Computed effects of mutations in a 90-residue minibinder for a GIN domain-containing protein

The target is a GIN domain-containing protein from *Sphingomonas aerolata*; the sequence shown may be one domain of it.

Target sequence: MKGMRLDLAVSGAGSLAVKDAQADQLNATVIGTGRMTLAGRSARARLTVSGPGLIDATALAVDDLVVMQDGVGETRASARRTAQVTNSGAGSVTVAGTAACTVRAAATGPVICGR

Starting binder sequence: DLSIPIPFSDGSVVEIRAYRSKRKKRPPRYVLSLEYGGVRVSGEIKSERKARRVLRFIREEFEGPLEPGELEELISFFARWVRRFEEEED

This is the structural model for those sequences.
Amino acid sequence: MKGMRLDLAVSGAGSLAVKDAQADQLNATVIGTGRMTLAGRSARARLTVSGPGLIDATALAVDDLVVMQDGVGETRASARRTAQVTNSGAGSVTVAGTAACTVRAAATGPVICGR
Amino acid sequence: DLSIPIPFSDGSVVEIRAYRSKRKKRPPRYVLSLEYGGVRVSGEIKSERKARRVLRFIREEFEGPLEPGELEELISFFARWVRRFEEEED
Repeated sequence: MKGMRLDLAVSGAGSLAVKDAQADQLNATVIGTGRMTLAGRSARARLTVSGPGLIDATALAVDDLVVMQDGVGETRASARRTAQVTNSGAGSVTVAGTAACTVRAAATGPVICGR
Repeated sequence: DLSIPIPFSDGSVVEIRAYRSKRKKRPPRYVLSLEYGGVRVSGEIKSERKARRVLRFIREEFEGPLEPGELEELISFFARWVRRFEEEED
């Protein structure tokens, strides 16, 4: 098993697009109003959005996904095997793909996850 | 101790740093990290020797001042080559 770990963070109003991420574990965090767009592949991914920002990881192929969202922002992702979503605010989370999905906490914001 | 500067055309300089990971793993790991304009990217790699190789390869590929829009290409290159050197021992 490869132990490649990639950590990405955007704080403030910045933006980041990564077109060919390749990892075993990818951690992505947006705090604030910025945005992050991810494409590529990772065995495991953890996506965190805190505040009104956005992570768009629909083009990131992920086997096992964790999404943690707080605030009014948005997370878009895809997962094949498992997905675990915590949405503590009014923002939205969408997880496409075939993953077996568990929503551990959801306040008022919509969560669309799995099939 | 292990670092390279990457100058940007706006006058800023990004340090790509390599340091020993604080995570307890066998064998110990190194972290390669980059930070620019509120964006931070880091990755782990198996050894100091591999970290030095990644830093040298990046320095050779990105010699002149970069435009801020090229940050995303630098990050993609960084992630690709950290992975590739990590895989060499497999």

All structures and binding outcomes described here come from computation, not from experiment.

1. The first design carries Glu87Lys, near the end of binder helix 2. In the parent sequence, here the starting binder, Glu87 rests against target Lys2. The Glu87Lys variant is predicted to bind the target about as well as the parent sequence, which is retained. Lys87 has no lasting contact with the target. The attraction between Glu87 and Lys2 probably contributes little.

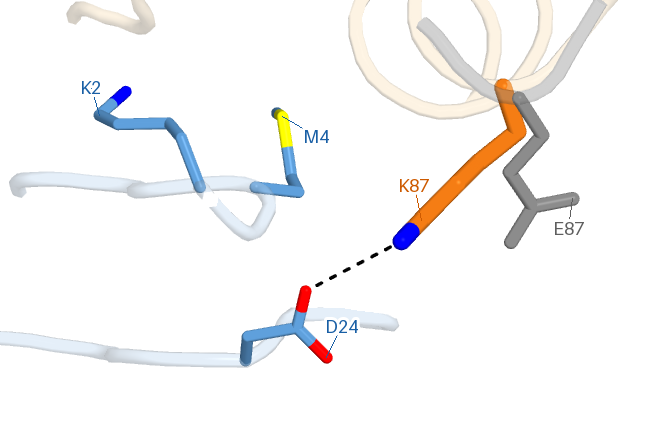
Close-up of Glu87Lys with target residues Lys2, Met4 and Asp24. Dashes in these pictures mark polar contacts in a single prediction; a bond that most other predictions lack is treated as absent in the text.

2. This design combines Glu72Asp and Glu86His, both on helix 2. Glu72 lies against target Ala17, while Glu86 only grazes target Gly3. The predicted outcome of the pair for engagement of the target is an improvement, and the double mutant becomes the parent sequence. Asp72 stays against Ala17 and its side chain now hydrogen-bonds to the backbone there; His86 covers Gly3 and Met4. The aromatic ring of histidine probably suits Met4 better than a charged glutamate does, but the two mutations are not separated.

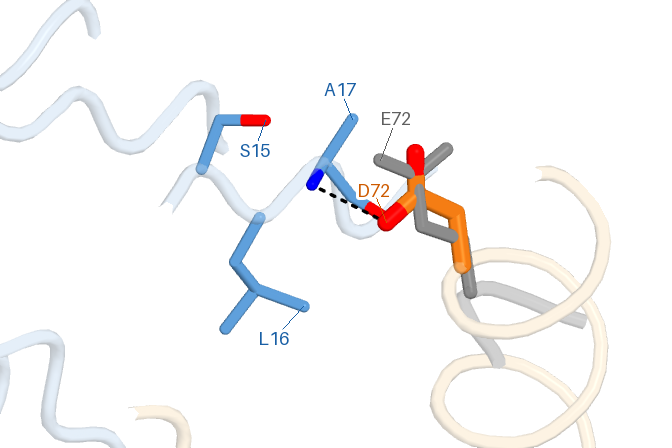
Close-up of Glu72Asp with target residues Ser15, Leu16 and Ala17.

3. Ser42Pro falls in the middle of binder strand 4, where Ser42 pairs backbone to backbone with target Asp7. It seems, from the prediction, that Ser42Pro is strongly unfavorable to binding when placed in the parent sequence, which is kept. The model no longer settles on a reliable placement of the binder, so no new contacts can be read. Proline lacks the backbone N–H of other residues and tends to disrupt strands, which likely accounts for the loss.

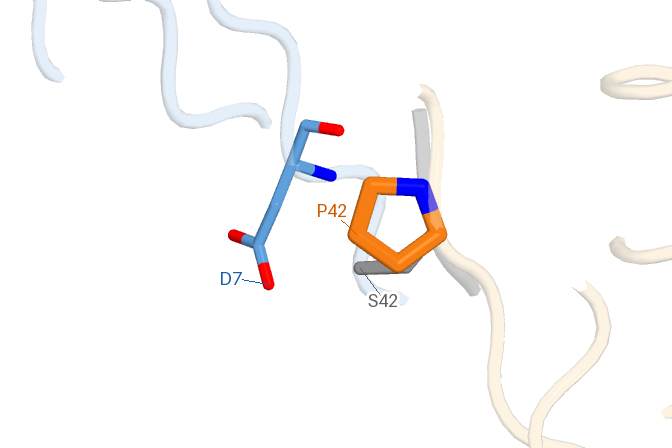
Close-up of Ser42Pro with target residue Asp7.

4. Gly43Ala lies next along strand 4, where Gly43 makes only marginal contact with target Arg5. The Gly43Ala variant is predicted to bind the target much more tightly than the parent sequence, and it takes over that role. Ala43 lies at the margin of Met4, Arg5 and Leu6. These slight contacts do not explain so large a gain; alanine is less flexible than glycine and may steady the strand.

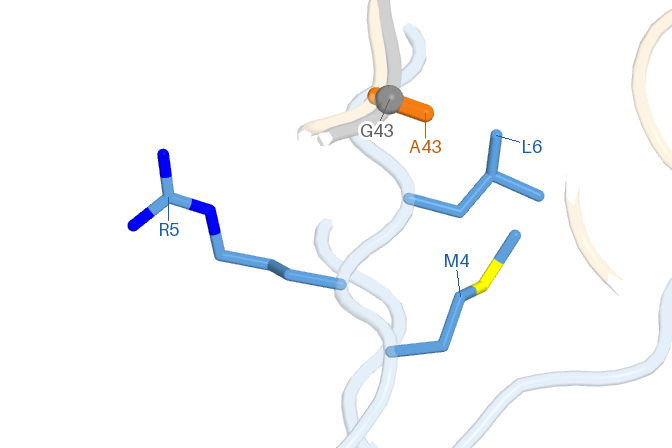
Close-up of Gly43Ala with target residues Met4, Arg5 and Leu6.

5. Asp72Glu and His86Ser are made together on helix 2. Asp72 sits against target Ala17 and hydrogen-bonds through its side chain to the backbone there; His86 covers Gly3 and Met4. The predicted outcome of the pair for engagement of the target is a large loss, and the parent sequence stands. Glu72 keeps both interactions with Ala17, but Ser86 has no steady contact, and binder Arg83 loses its salt bridge with target Asp24. The small serine probably cannot replace the histidine ring, although the pair leaves the share of each mutation open.

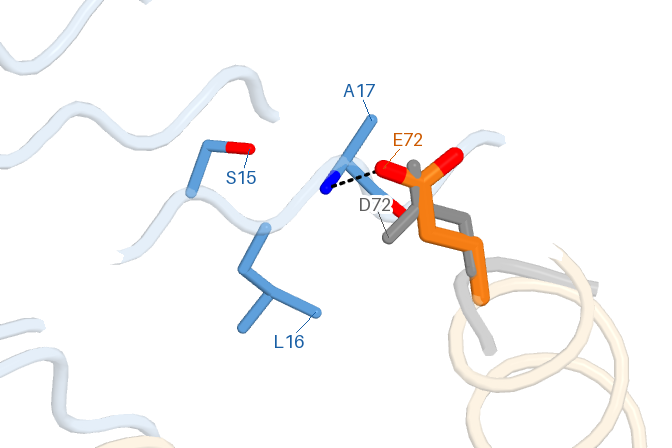
Close-up of Asp72Glu with target residues Ser15, Leu16 and Ala17.

6. Arg40Lys is on strand 4, where Arg40 pairs backbone to backbone with target Ala9. It seems that Arg40Lys, when placed in the parent sequence, is predicted to be inconsequential for binding, and arginine is retained. Lys40 keeps the same backbone pairing. The mutation preserves the positive charge and alters only the side chain, which fits the lack of change.

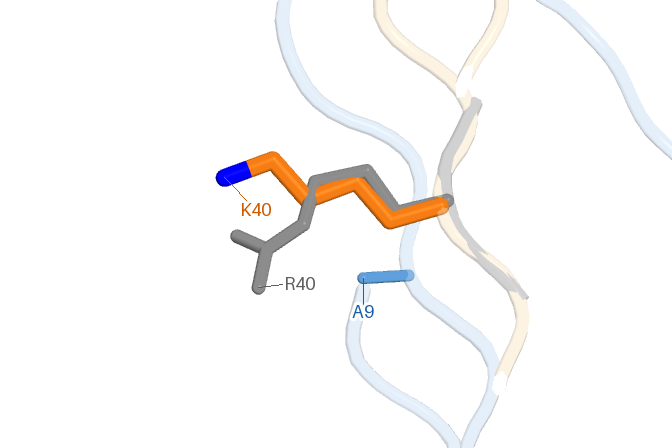
Close-up of Arg40Lys with target residue Ala9.

7. Arg83Gln is on helix 2. Arg83 lies along target Met4 and Gln22 and forms a salt bridge with Asp24. The Arg83Gln variant is predicted to bind the target about as well as the parent sequence, which is unchanged. Gln83 still covers Met4 and Gln22, but being uncharged it has no salt bridge. That salt bridge therefore seems to add little here.

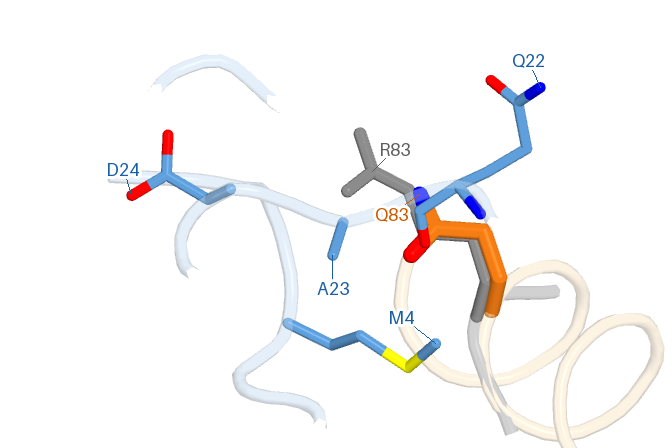
Close-up of Arg83Gln with target residues Met4, Gln22, Ala23 and Asp24.

8. Ser42Asp on strand 4 is paired with Arg83Lys on helix 2. Ser42 holds its backbone pairing with target Asp7; Arg83 contacts Met4 and Gln22 and bridges to Asp24. The predicted outcome of the pair for engagement of the target is a loss, so neither mutation is carried forward. Asp42 keeps the backbone pairing but brings a second negative charge close to Asp7. Lys83 keeps Met4 and Gln22 without the salt bridge, and the His86 side chain gains a hydrogen bond to the backbone of Gly3. Repulsion between Asp42 and Asp7 is a likely contributor, though the pair does not isolate it.

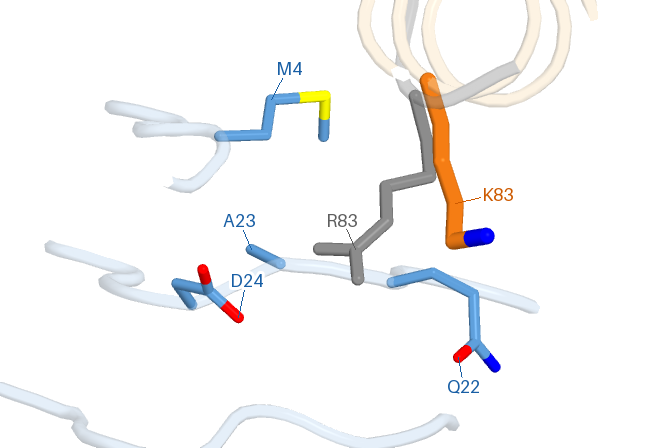
Close-up of Arg83Lys with target residues Met4, Gln22, Ala23 and Asp24.

9. Arg80Lys is on helix 2, where Arg80 forms a salt bridge with target Asp20. It seems that Arg80Lys, when placed in the parent sequence, is predicted to be favorable to binding, and the variant becomes the parent sequence. Lys80 shows no steady contact with the target, even though it keeps the positive charge. The contacts do not explain the gain.

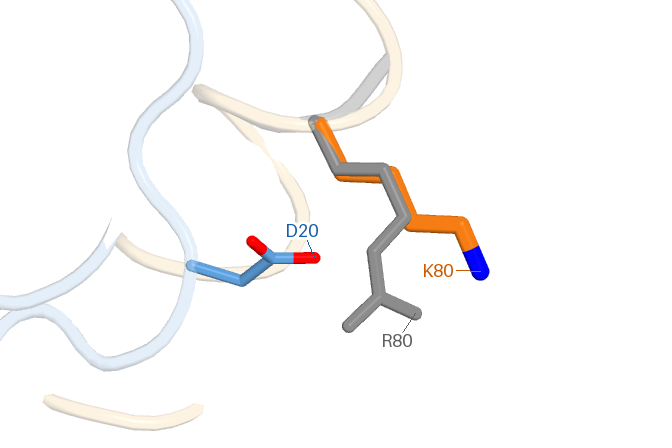
Close-up of Arg80Lys with target residue Asp20.

10. Arg23Lys, in a binder loop, is combined with Asp72Val on helix 2. Arg23 places a positive charge near target Arg5, and Asp72 touches Ala17 while its side chain hydrogen-bonds to the backbone there. The double mutant is predicted to bind the target much less tightly than the parent sequence, which remains in place. Lys23 leaves the like charges together. Val72 covers Ala17 and Lys19, Val41 gains contact with Leu16, and Glu73 gains a salt bridge with Lys19, while Arg83 loses its bridge to Asp24. Valine's nonpolar side chain cannot replace the hydrogen bond of Asp72, a possible cause that the pair does not isolate.

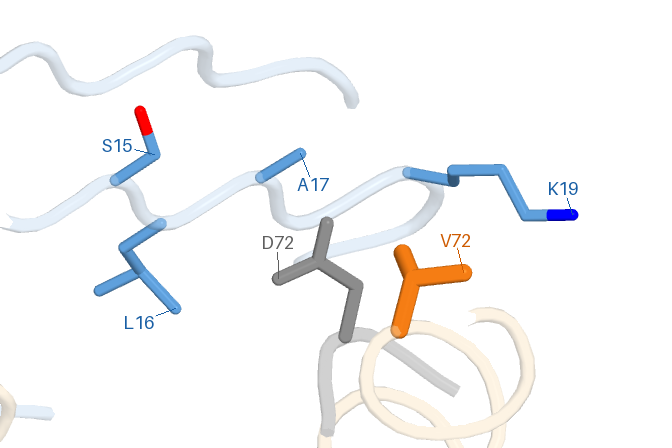
Close-up of Asp72Val with target residues Ser15, Leu16, Ala17 and Lys19.

11. Val39Ala on strand 4 is combined with His86Glu on helix 2. Val39 packs against target Leu16; His86 covers Gly3 and Met4, and its side chain hydrogen-bonds to the backbone of Met4. The predicted outcome of the pair for engagement of the target is a large loss, and both mutations are dropped. Ala39 still touches Leu16, but Glu86 has no steady contact. Ala79 gains contact with Leu6, Arg40 loses its packing on Ala9, and Asp72 loses its hydrogen bond to the backbone of Ala17. Less nonpolar surface at 39 and the missing histidine contacts may both contribute.

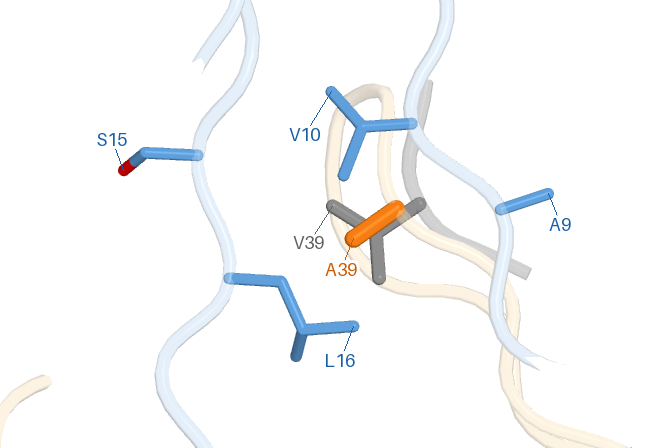
Close-up of Val39Ala with target residues Ala9, Val10, Ser15 and Leu16.

12. Arg29Gln, in a loop, is made with Arg83Lys on helix 2. Arg29 only skims target Met1, Lys2 and Gly3, while Arg83 covers Gln22 and bridges to Asp24. It seems that the pair, when placed in the parent sequence, is predicted to be unfavorable to binding, and the parent sequence is kept. Gln29 has no steady contact; Lys83 still covers Gln22 but has no salt bridge. Since Arg83Gln loses the same bridge without a predicted cost, the contacts do not clearly explain this loss.

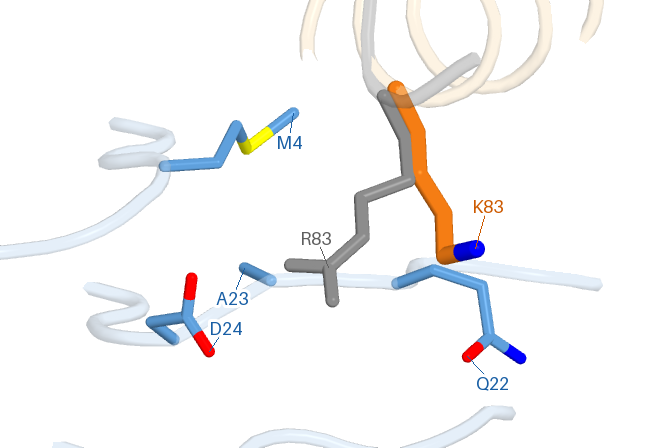
Close-up of Arg83Lys with target residues Met4, Gln22, Ala23 and Asp24.

13. Ala43Ser on strand 4 is combined with Ala79Ile on helix 2. Ala43 has marginal contact with target Arg5 and Leu6, and Ala79 with Met4 and Leu6. The double mutant is predicted to bind the target more tightly than the parent sequence, and it becomes the new one. The Ser43 side chain hydrogen-bonds to the backbone of Arg5, and Ile79 packs against Leu6 and Val18. Elsewhere, the Tyr36 side chain gains a hydrogen bond to the backbone of Ser15, and Val41 reaches Leu16. Asp72 moves from Ala17 to Lys19, and Arg40 loses its packing on Ala9. The larger nonpolar side chain at 79 probably suits Leu6 and Val18, but its share cannot be separated from that of Ser43.

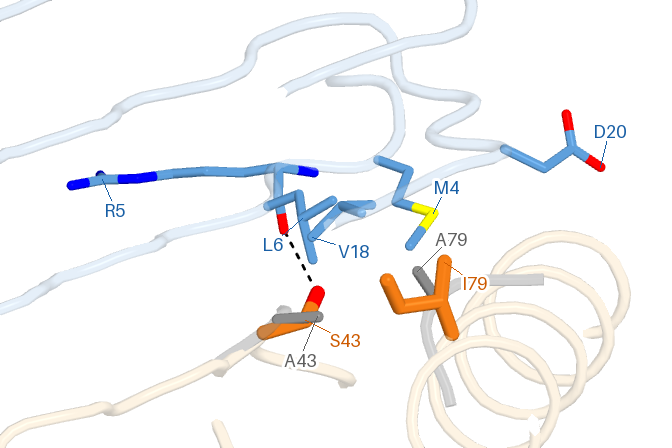
Close-up of Ala79Ile and Ala43Ser with target residues Met4, Arg5, Leu6, Val18 and Asp20.

14. Val41Ala is on strand 4, where Val41 packs against target Leu8 and Leu16. The predicted outcome of Val41Ala for engagement of the target is a loss, and valine is retained. Ala41 only grazes Asp7 and Leu8. Asp72 returns to the Ala17 backbone and touches Leu16, giving up its packing and salt bridge with Lys19; Arg40 regains Ala9, and Tyr36 loses its bond to Ser15. The smaller alanine probably leaves the two leucines less well covered.

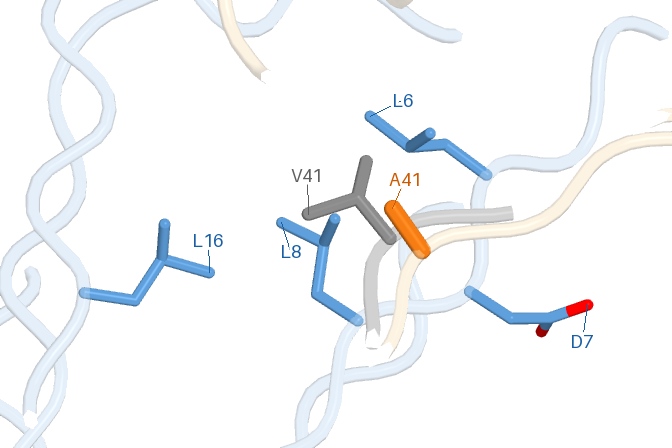
Close-up of Val41Ala with target residues Leu6, Asp7, Leu8 and Leu16.

15. Pro5Glu is on binder strand 1, where Pro5 has no steady contact with the target. It seems that Pro5Glu, when placed in the parent sequence, is predicted to be inconsequential for binding, and proline stays. Glu5 also makes no steady contact. Elsewhere, Ile75 gains Leu16 and the His86 side chain gains hydrogen bonds to the backbones of Lys2 and Met4. Lost are the Tyr36 bond to Ser15, a hydrogen bond from the Gly38 backbone to Ser11, and the packing of Asp72 on Lys19. With neither residue touching the target, a small effect is unsurprising.

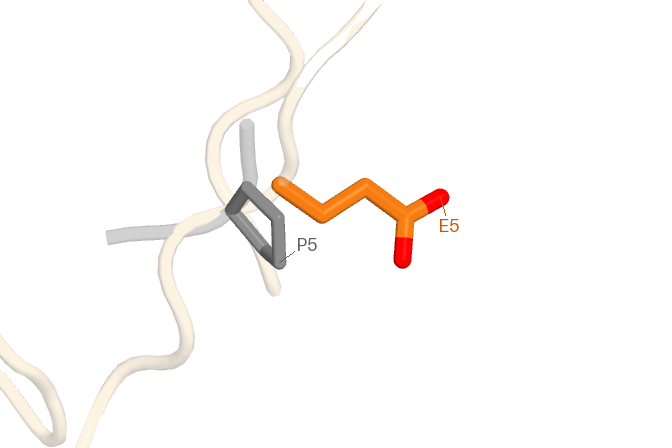
Close-up of Pro5Glu, with no target residue close enough to be drawn.

16. Ser42Ala returns to the middle of strand 4, where Ser42 pairs backbone to backbone with target Asp7. The Ser42Ala variant is predicted to bind the target about as well as the parent sequence, which is retained. Ala42 keeps the pairing. The serine hydroxyl therefore appears dispensable.

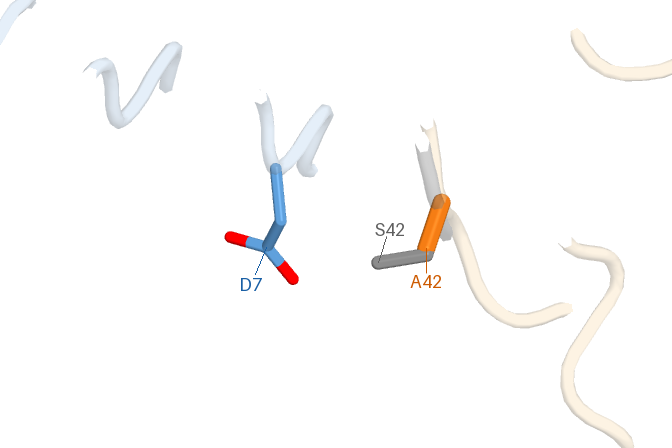
Close-up of Ser42Ala with target residue Asp7.

17. Ser43Glu is on strand 4, where the Ser43 side chain hydrogen-bonds to the backbone of target Arg5. The predicted outcome of Ser43Glu for engagement of the target is a large loss, and serine is kept. Glu43 lies against Leu6 instead, and Ile75 gains Leu16. The Tyr36 bond to Ser15, the Gly38 backbone bond to Ser11 and the packing of Asp72 on Lys19 all disappear, but Pro5Glu loses these too without a predicted cost. A charged side chain against nonpolar Leu6 is a more likely cause.

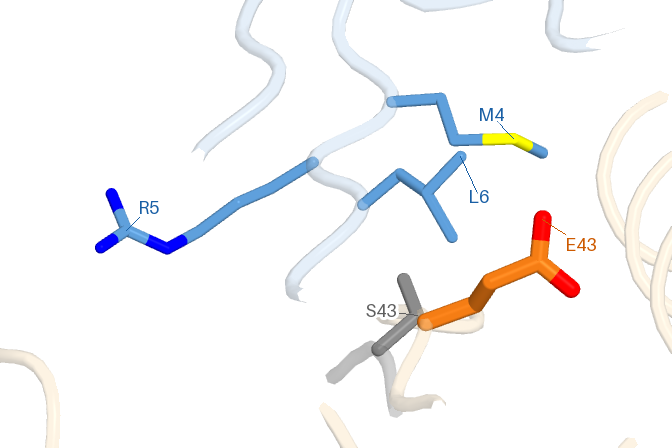
Close-up of Ser43Glu with target residues Met4, Arg5 and Leu6.

The best design overall is the parent sequence left after Ser43Glu. It differs from the starting binder by Glu72Asp, Glu86His, Arg80Lys, Ala79Ile and Gly43Ser (reached by way of alanine), and is predicted to bind far better than the start.

Final binder sequence: DLSIPIPFSDGSVVEIRAYRSKRKKRPPRYVLSLEYGGVRVSSEIKSERKARRVLRFIREEFEGPLEPGELDELISFFIKWVRRFHEEED

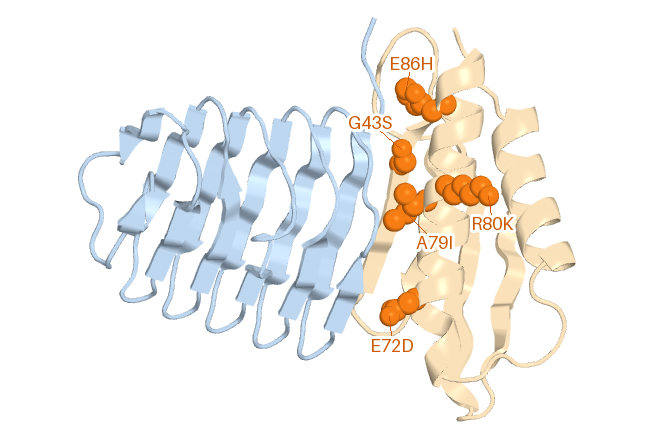
The whole final complex, with the target in pale blue, the binder in pale orange and the side chains that differ from the start as orange spheres.

What the predictions favor is a binder strand paired with the target edge from Arg5 to Ser11, and a helix lying across Gly3, Met4, Leu6 and Val18. On the strand, position 42 works through its backbone: serine and alanine serve equally, proline is to be avoided, and aspartate near Asp7 is doubtful. Position 40 accepts either arginine or lysine. Position 41 needs a nonpolar side chain of valine's size to cover Leu8 and Leu16; position 39 probably does too, though its alanine was tested only alongside a change at 86. Position 43 wants a small residue other than glycine. Alanine is a large gain over glycine, serine belongs to a favorable pair, and glutamate is strongly disfavored.

On the helix, histidine at 86 and aspartate at 72 belong to every favored combination, while the alternatives tried, glutamate or serine at 86 and glutamate or valine at 72, do worse. Those changes always came in pairs, so neither preference is proven alone. Isoleucine at 79 offers nonpolar cover for Leu6 and Val18, with the same caution. Lysine is preferred to arginine at 80 for reasons the contacts do not show. At 83, glutamine matches arginine, while lysine appears only in unfavorable pairs. Salt bridges at this site are thus poor guides on their own; backbone pairing and well-fitted nonpolar contacts are safer ones.